Editing a nanobody against telomeric repeat-binding factor 2

The starting design is a 115-residue nanobody that sits against several strands and a neighboring loop of its target, a Lachnospiraceae protein annotated as telomeric repeat-binding factor 2 (possibly a single domain of it). All structures and outcomes here are computed rather than measured, with each edit's effect inferred from how a structure prediction model rates the interface.

Target sequence: MANLTNFIYCINAERIPAGDGKGESINAMGVLSALTPEFVPGTFSFSIIFSVLDVDVSSNNTIQIVFSKDGEEKGLIDSGNITIPPMPNENEIGLPDEYKGLNMSMDFRNVIFEAEGLYDTAVFFNGQLLGHNPIYVKGKR

Starting nanobody: EVQLVESGGGLVQAGESLRLSCAASGSIRGIDAAGWYRQPPGKQREGVAAIVGKVRTYYAESVKGRFAISKANAKNTVYLQMNSLRPEDTAVYYCKVFLGRASYWGQGTQVTVSS

Here is the predicted structure of the unmutated complex.
């Protein structure tokens, strides 16, 4: 059953190709325990990184994230359903099926935060909630 | 240790309502997020509804407007109110709850809607 791991908030995420040209990894730059715009209301840019394991990589999969303030019904960021095309690679890595998966990163530029408080990123995979990932937003001033 | 107790399933006629419950027991501080999922006969498990935090709810398009997910933090219980039931809603329904980032599945409860 698909599961969420490696969820990280960071300042910036960068995909780095492998030196042999096969595959890539993701560098998380400036890992964050809180989102801290200079002031609230105000803007802040950040990225998220996460992995989904136990995935059938030979079929289409969908991912959706929704980033919301606790207590508000509408998400501040909603990716909609993102289709991840098949990437069958079973013979290359030799991994057990439970450890096959996807690495994702998403960048959010100049997000407007109207209020301080608890926010959360919900991650959906093929329409199923895999996890929720709280983070506090606090202005520096 | 955490235990989930699901209840409220059964056999009903089309157009009727059911309310599913999923109670978490043990030493817990409340349910942070939850979802209801269903597996129709011969099909894969699919998402039905989810609630994150206090008020953020999400629904599959096929149940939107008919089903309502809620949670009662004082009772550590998640509910699925299912109205205007259709034969297509026949499935085994599973709850999934999050206590912090850890998640737990219920055993499933059968819902059968006769035409």
């Amino acid at each position: 059953m698909a599961n969420l791991t490696n969820f990280i908030y960071c300042i910036n995420a960068e995909r780095i190709p492998a030196g042999d040209g096969k595959g890539e990894s993701i560098n998380a730059m400036g890992v964050l325990s809180a989102l801290t715009p200079e002031f609230v209301p105000g803007t802040f840019s950040f990225s998220i990184i996460f992995s989904v394991l136990d995935v059938d990589v030979s079929s289409n999969n969908t991912i959706q994230i929704v980033f919301s303030k606790d207590g508000e019904e509408k998400g501040l960021i909603d990716s909609g359903n993102i289709t991840i095309p098949p990437m069958p690679n079973e013979n290359e890595i030799g991994l057990p099926d439970e450890y096959k998966g996807l690495n994702m990163s998403m960048d959010f530029r100049n997000v407007i935060f109207e209020a301080e408080g608890l926010y959360d990123t919900a991650v959906f995979f093929n329409g199923q909630l895999l996890g929720h990932n709280p983070i506090y937003v606090k202005g520096k001033r | 240790e955490v235990q989930l107790v699901e209840s409220g399933g059964g056999l009903v006629q089309a157009g009727e309502s059911l309310r599913l419950s999923c109670a978490a027991s043990g030493s817990i501080r409340g349910i942070d997020a939850a979802g209801w999922y269903r597996q129709p006969p011969g099909k894969q498990r699919e998402g039905v509804a989810a609630i994150v935090g206090k008020v953020r709810t999400y629904y599959a398009e096929s149940v939107k407007g008919r089903f309502a997910i809620s949670k009662a933090n004082a009772k550590n219980t998640v509910y699925l109110q299912m109205n205007s039931l259709r034969p297509e809603d026949t499935a085994v329904y599973y709850c999934k709850v999050f206590l912090g980032r850890a998640s737990y599945w219920g055993q499933g409860t059968q819902v059968t809607v006769s035409s």

Numbering runs sequentially along each chain and follows no antibody scheme. The nanobody's CDR3 loop lays F98 across target residues L129 to H132, while D32 and A33 in CDR1 also meet target H132. CDR2 covers target V66, F124 and L129 and reaches the acidic loop from D70 to E73. The framework joins in too, with Y37 and R45 contacting target Q128. This design is the first baseline, and each candidate is made from and compared with the baseline of the moment.

What happens when F98G removes a side chain from CDR3? The modelled interaction gets much weaker. The phenylalanine lies against target L129, L130, G131 and H132, and with glycine the nanobody has no reliable placement. Losing that broad nonpolar cover is the likely cause.

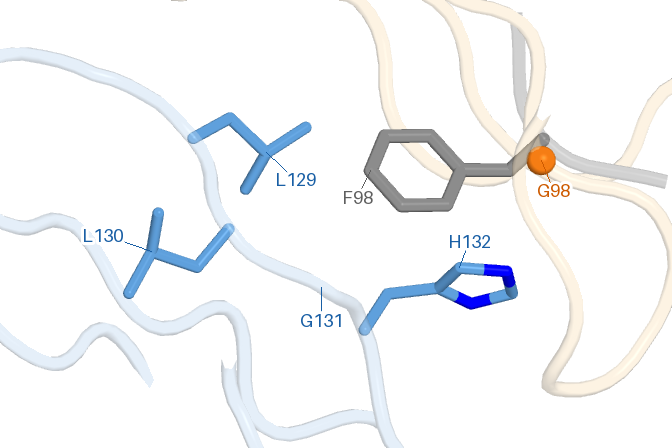
F98G beside target L129 to H132, with the old side chain in gray, the new residue in orange and target residues in blue. Throughout, dashed lines are the polar contacts of just the one model drawn; the text counts only contacts that most of the models share.

How does the charge reversal D32R fare in CDR1? It is predicted to impair binding. Aspartate and arginine both rest against target H132, so the contacts do not explain the difference, though the added bulk or positive charge may matter.

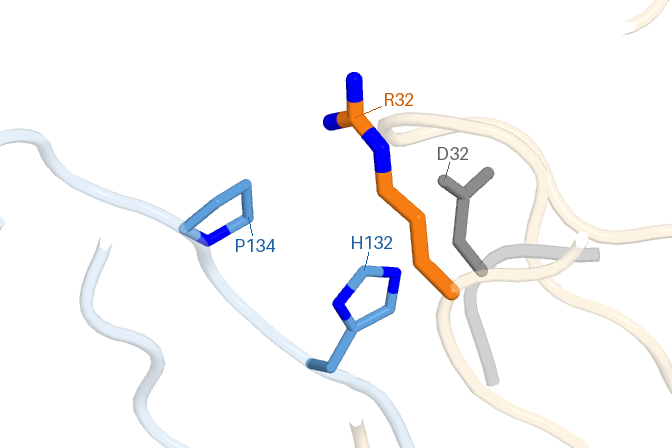
D32R with target H132 and P134.

What does an arginine do in CDR2, as V52R? This edit is expected to reduce affinity. Valine touches target L129. Arginine keeps that contact, reaches target A122, hydrogen-bonds to S68 and forms a salt bridge with D120. Elsewhere, nanobody R56 and R101 gain hydrogen bonds to the target backbone, but Y58 leaves target V66 and G100 loses its bond to target H132. Those losses, or the cost of burying a charge, may outweigh the new bonds.

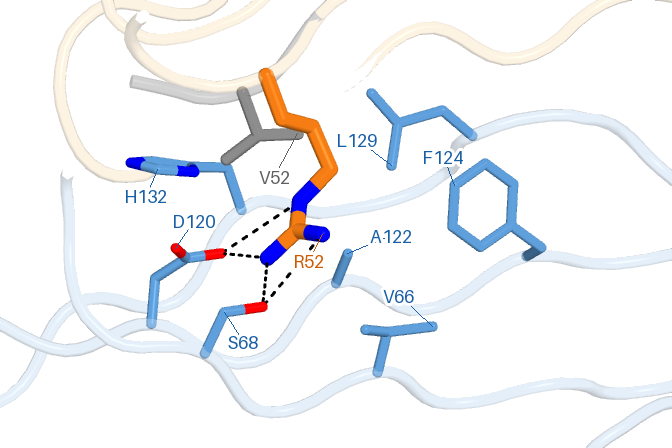
V52R among target S68, D120, A122 and L129.

And G53D, one position along? It is computed to be unfavorable. The glycine only grazes target D70. Aspartate adds a hydrogen bond to the backbone of target G71 but brings its negative charge close to that of D70, and the repulsion probably costs more than the bond returns.

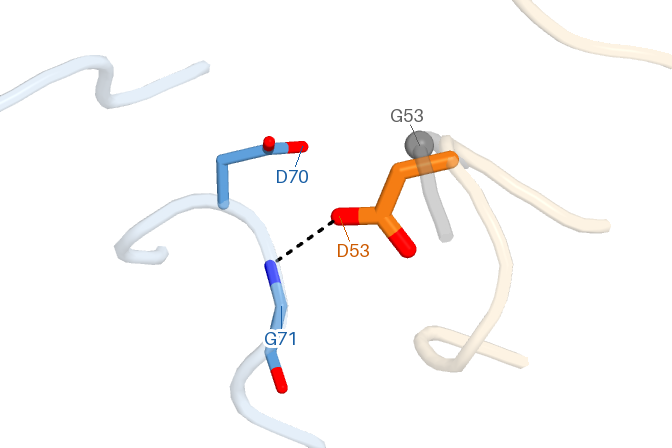
G53D next to target D70 and G71.

What about pairing G53A with Y58P in CDR2? The candidate is a poorer predicted binder. In the baseline, G53 sits at the edge of target D70 and Y58 lies against target V66 and F124, but the new pose is too uncertain to read. Proline removes the aromatic ring and may distort the backbone, although the effects of the two edits cannot be separated.

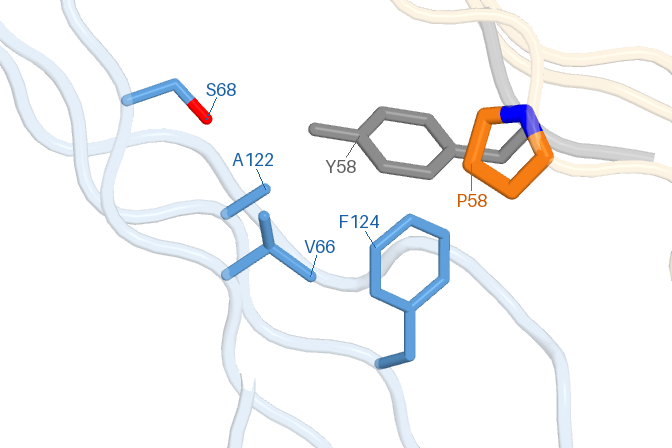
Y58P overlaid on the baseline pose, with target V66, S68, A122 and F124.

How does CDR1 respond to A33H? Predicted affinity falls sharply. The small alanine fits against target H132, and with histidine the model cannot settle on a docking arrangement. There may simply be too little room for a ring.

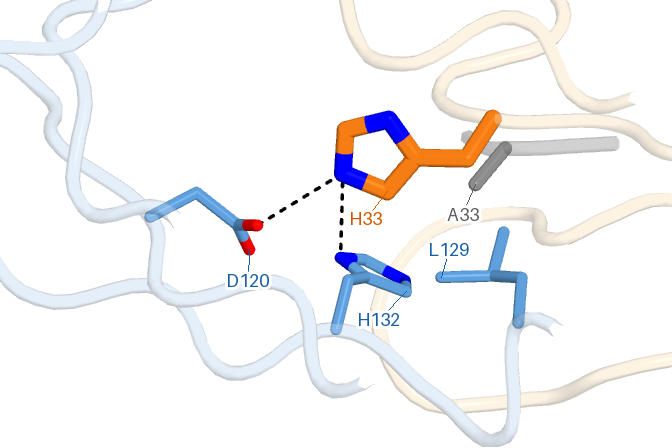
A33H with target D120, L129 and H132.

What if F98I trades the CDR3 ring for a branched side chain? The modelled interaction gets weaker. Isoleucine still meets target G131 and H132 but no longer reaches L129 or L130. Together with the glycine result, this suggests that the site needs the breadth of phenylalanine as well as its nonpolar character.

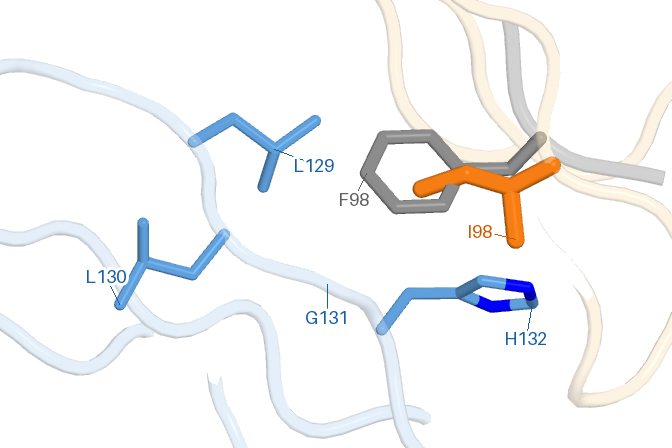
F98I beside target L129, L130, G131 and H132.

What comes of R101T, further along CDR3? Predicted binding is essentially unchanged, and the baseline keeps its arginine. That residue only brushes target F7, H132, N133 and P134, and threonine is similarly loose against H132 and P134. The position appears to contribute little.

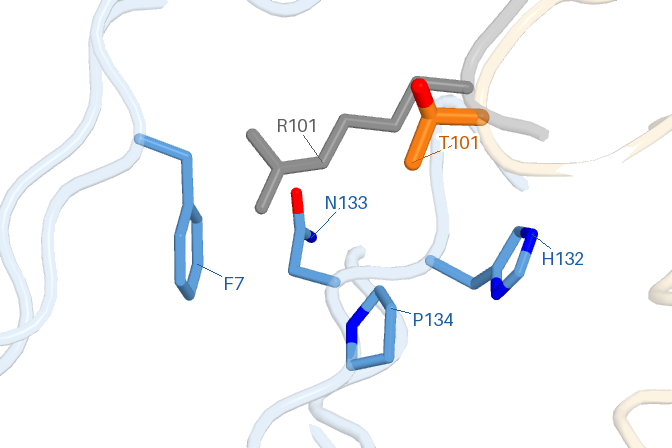
R101T near target F7, H132, N133 and P134.

How does an aromatic residue do in CDR1, as D32Y? It is expected to reduce affinity. Tyrosine keeps the contact with target H132 and adds one with D120, so no lost contact accounts for the result. Both tyrosine and arginine are much larger than aspartate, which hints that bulk is unwelcome here.

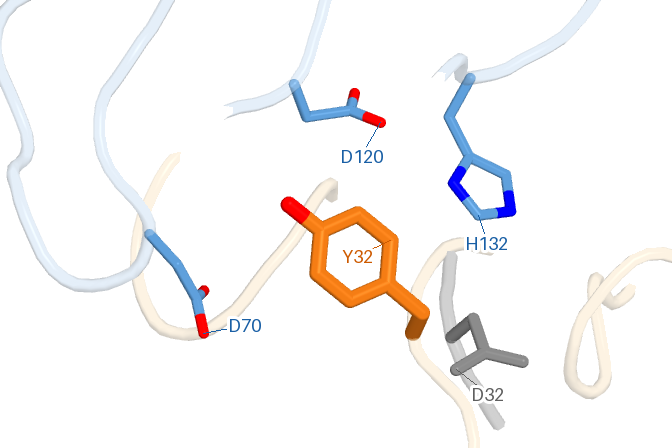
D32Y with target D70, D120 and H132.

What does swapping one positive residue for another, R56K, do in CDR2? It is predicted to improve binding, and this candidate becomes the baseline. Arginine rests against target S68 and E73. Lysine gives up S68 but stays on E73 and hydrogen-bonds to its backbone, while nanobody V52 gains contact with target D120. With the charge unchanged, a better local fit is the likelier explanation.

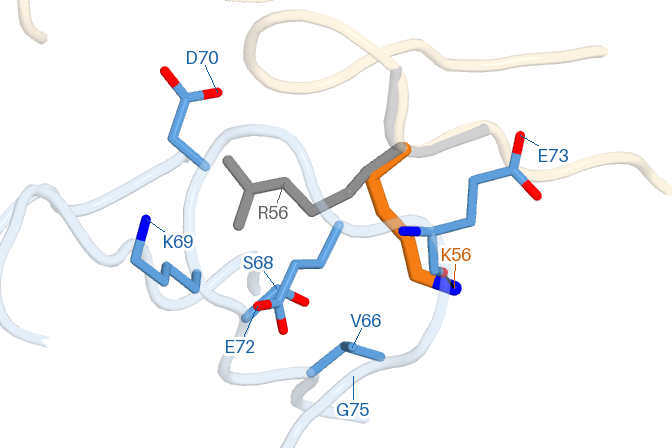
R56K with target S68, E72 and E73 among the surrounding residues.

What follows from placing a proline in CDR3, as G100P? The result is a far poorer predicted binder. The glycine backbone hydrogen-bonds to target H132, whereas proline makes no lasting contact with the target. Nanobody V52 also loses target D120, and K54 loses both its bond and its packing with target D70. Proline has no backbone NH and restricts the loop's shape, which could shift the nanobody enough to disturb CDR2.

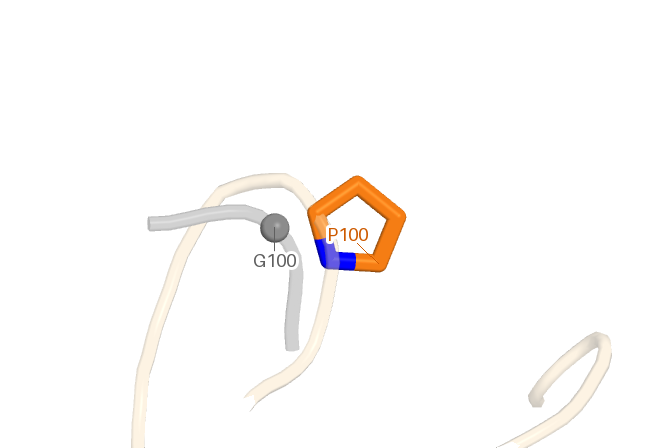
A close-up of G100P in the nanobody.

How does K96W fare at the base of CDR3? It is computed to be strongly unfavorable. Lysine hydrogen-bonds to the backbone of target L129, and the tryptophan candidate yields no trustworthy pose. A large, rigid ring system may be hard to fit where a flexible, charged chain sits.

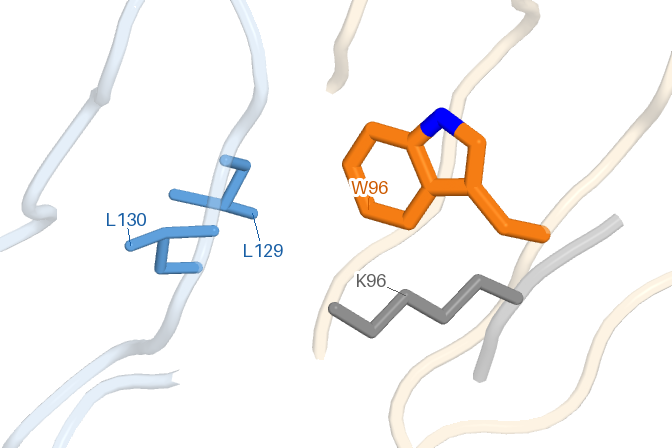
K96W beside target L129 and L130.

And K96R at the same position? This edit is expected to enhance affinity, and it joins R56K in the baseline. Arginine loses the hydrogen bond to target L129 and only skims L129 and L130, so the contacts do not explain the gain. The bond seems dispensable, which makes its loss an unlikely explanation for the tryptophan result.

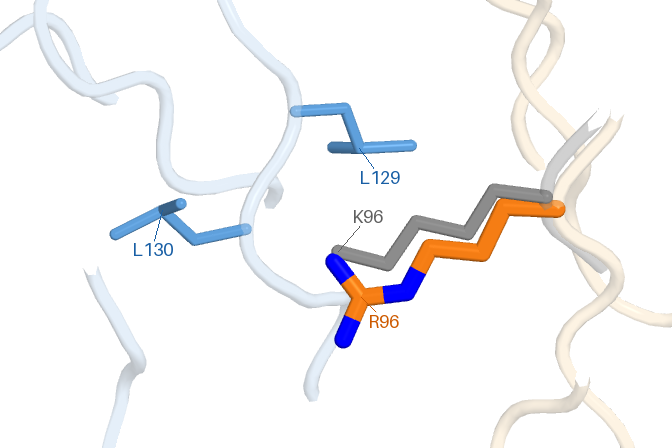
K96R beside target L129 and L130.

What happens when K56Y puts a ring at nanobody position 56? The modelled interaction gets stronger, and tyrosine replaces lysine in the baseline. The packing and hydrogen bond at target E73 give way to contact with target V66, while nanobody Y58 leaves V66 and picks up target G127. The ring plausibly suits the nonpolar valine, and a positive charge appears unnecessary here despite the acidic loop nearby.

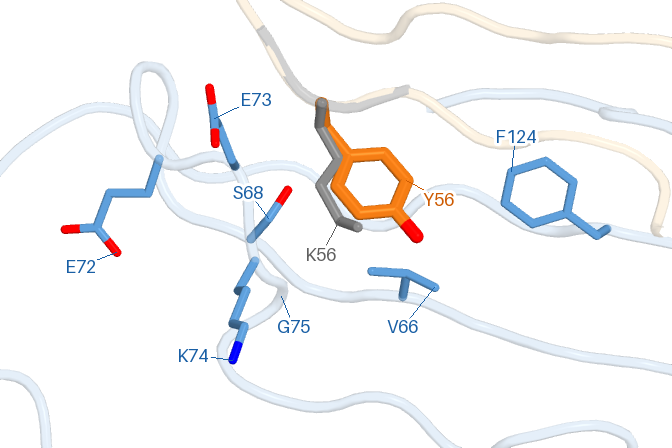
K56Y among target V66, E73, K74 and F124.

What do two glutamines, D32Q and G53Q, do together? Predicted affinity stays about level, and neither edit is kept. Q32 touches target H132 as aspartate does. Where glycine hardly reaches target D70, Q53 lies against D70 and D120 and hydrogen-bonds to the latter. Each edit may be neutral, or their effects may cancel.

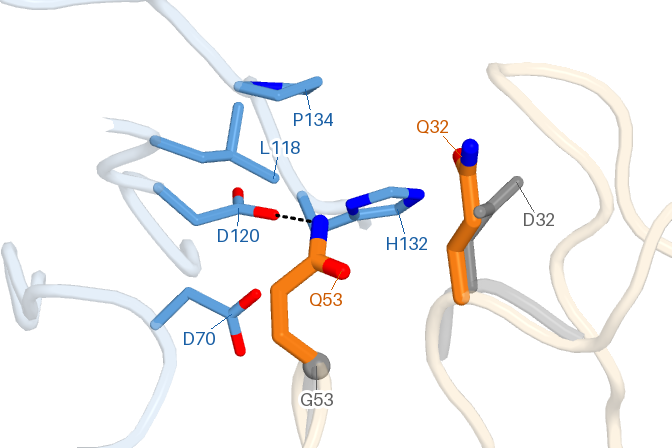
D32Q and G53Q with target D70, D120 and H132.

How about A33N in CDR1 together with Y58A in CDR2? The pair is predicted to impair binding severely. Asparagine keeps alanine's contact with target H132 and adds hydrogen bonds to target D120 and the G131 backbone. A58 still touches target F124 but loses G127. Meanwhile nanobody V52 gains target A122, and F98 loses target H132. Crowding at position 33 or the missing ring at 58 could be responsible, or both.

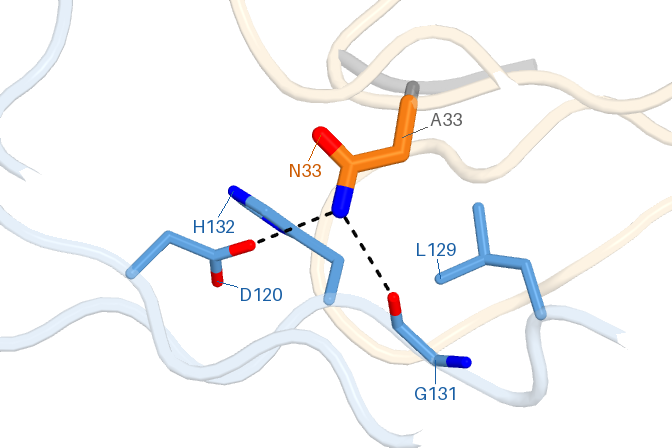
A33N with target D120, L129, G131 and H132.

What results from combining G53S with F98R? The modelled interaction gets far weaker. No dependable pose emerges to compare with G53's light touch on target D70 or F98's cover of target L129 to H132. The earlier edits at position 98 cast suspicion on the arginine, which would put a charge beside leucines, but the serine may contribute.

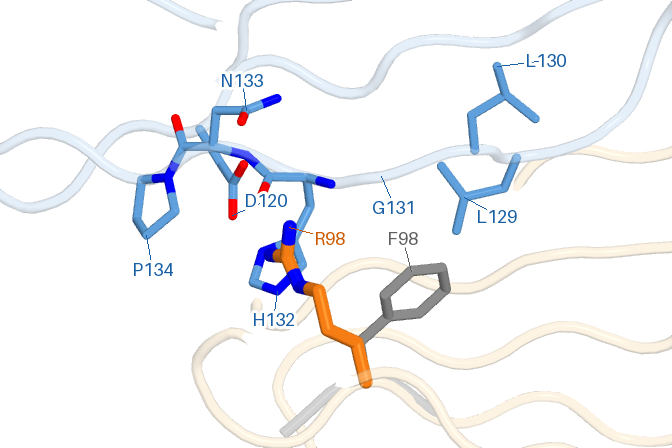
F98R overlaid on the baseline pose, with target D120 and L129 to P134.

What about resizing two CDR2 valines, with V52I and V55A? The candidate is a better predicted binder, and both edits are kept. Isoleucine extends valine's contacts with target D120 and L129 to include A122 and H132. A55 meets target G71, E72 and E73 just as valine does. Nanobody Y56 also gains target K74, while Y58 loses target G127. Fuller packing at position 52 is a plausible reason, but neither edit is tested alone.

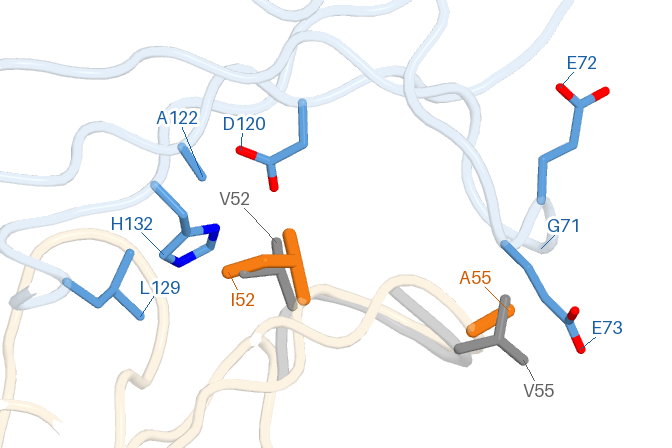
V52I and V55A with target G71 to E73, D120, A122, L129 and H132.

The best design overall carries V52I, V55A, R56Y (by way of lysine) and K96R. It is a far better predicted binder than the starting nanobody, and its interface is modelled with confidence.

Final nanobody: EVQLVESGGGLVQAGESLRLSCAASGSIRGIDAAGWYRQPPGKQREGVAAIIGKAYTYYAESVKGRFAISKANAKNTVYLQMNSLRPEDTAVYYCRVFLGRASYWGQGTQVTVSS

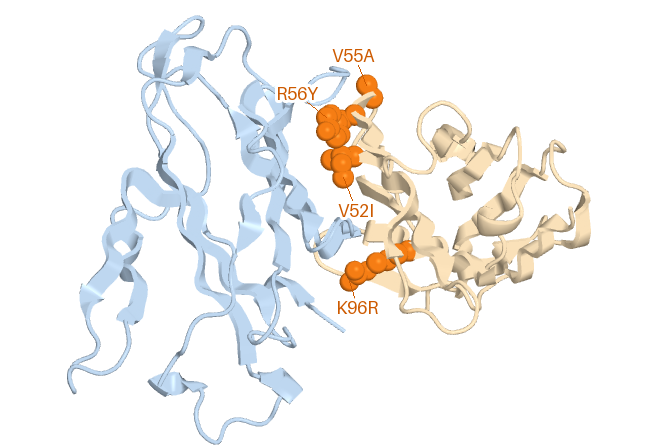
The whole final complex, with the target in pale blue, the nanobody in pale orange and side chains that differ from the start as orange spheres.

Against this target, the predictions favor a close fit along target Q128 to H132. On the nanobody, that means a broad phenylalanine at 98, a small alanine at 33 and a glycine at 100 whose backbone can bond to target H132, supported by framework Y37 and R45. At nanobody position 96 they prefer a flexible, positive side chain, with arginine the best of those tried despite making little direct contact.

In CDR2, the predictions favor nonpolar and aromatic packing: isoleucine at 52 over target A122 and L129, paired with alanine at 55, and tyrosines at 56 and 58 against target V66 and F124. They argue against a negative charge at nanobody position 53, arginine at 52, large residues at 32 and 33, tryptophan at 96, proline at 100 and loss of the ring at 98. Both paired edits that remove the ring at 58 are also computed to be unfavorable. Added hydrogen bonds and salt bridges are a poor guide to predicted affinity here, especially when existing contacts are lost along the way.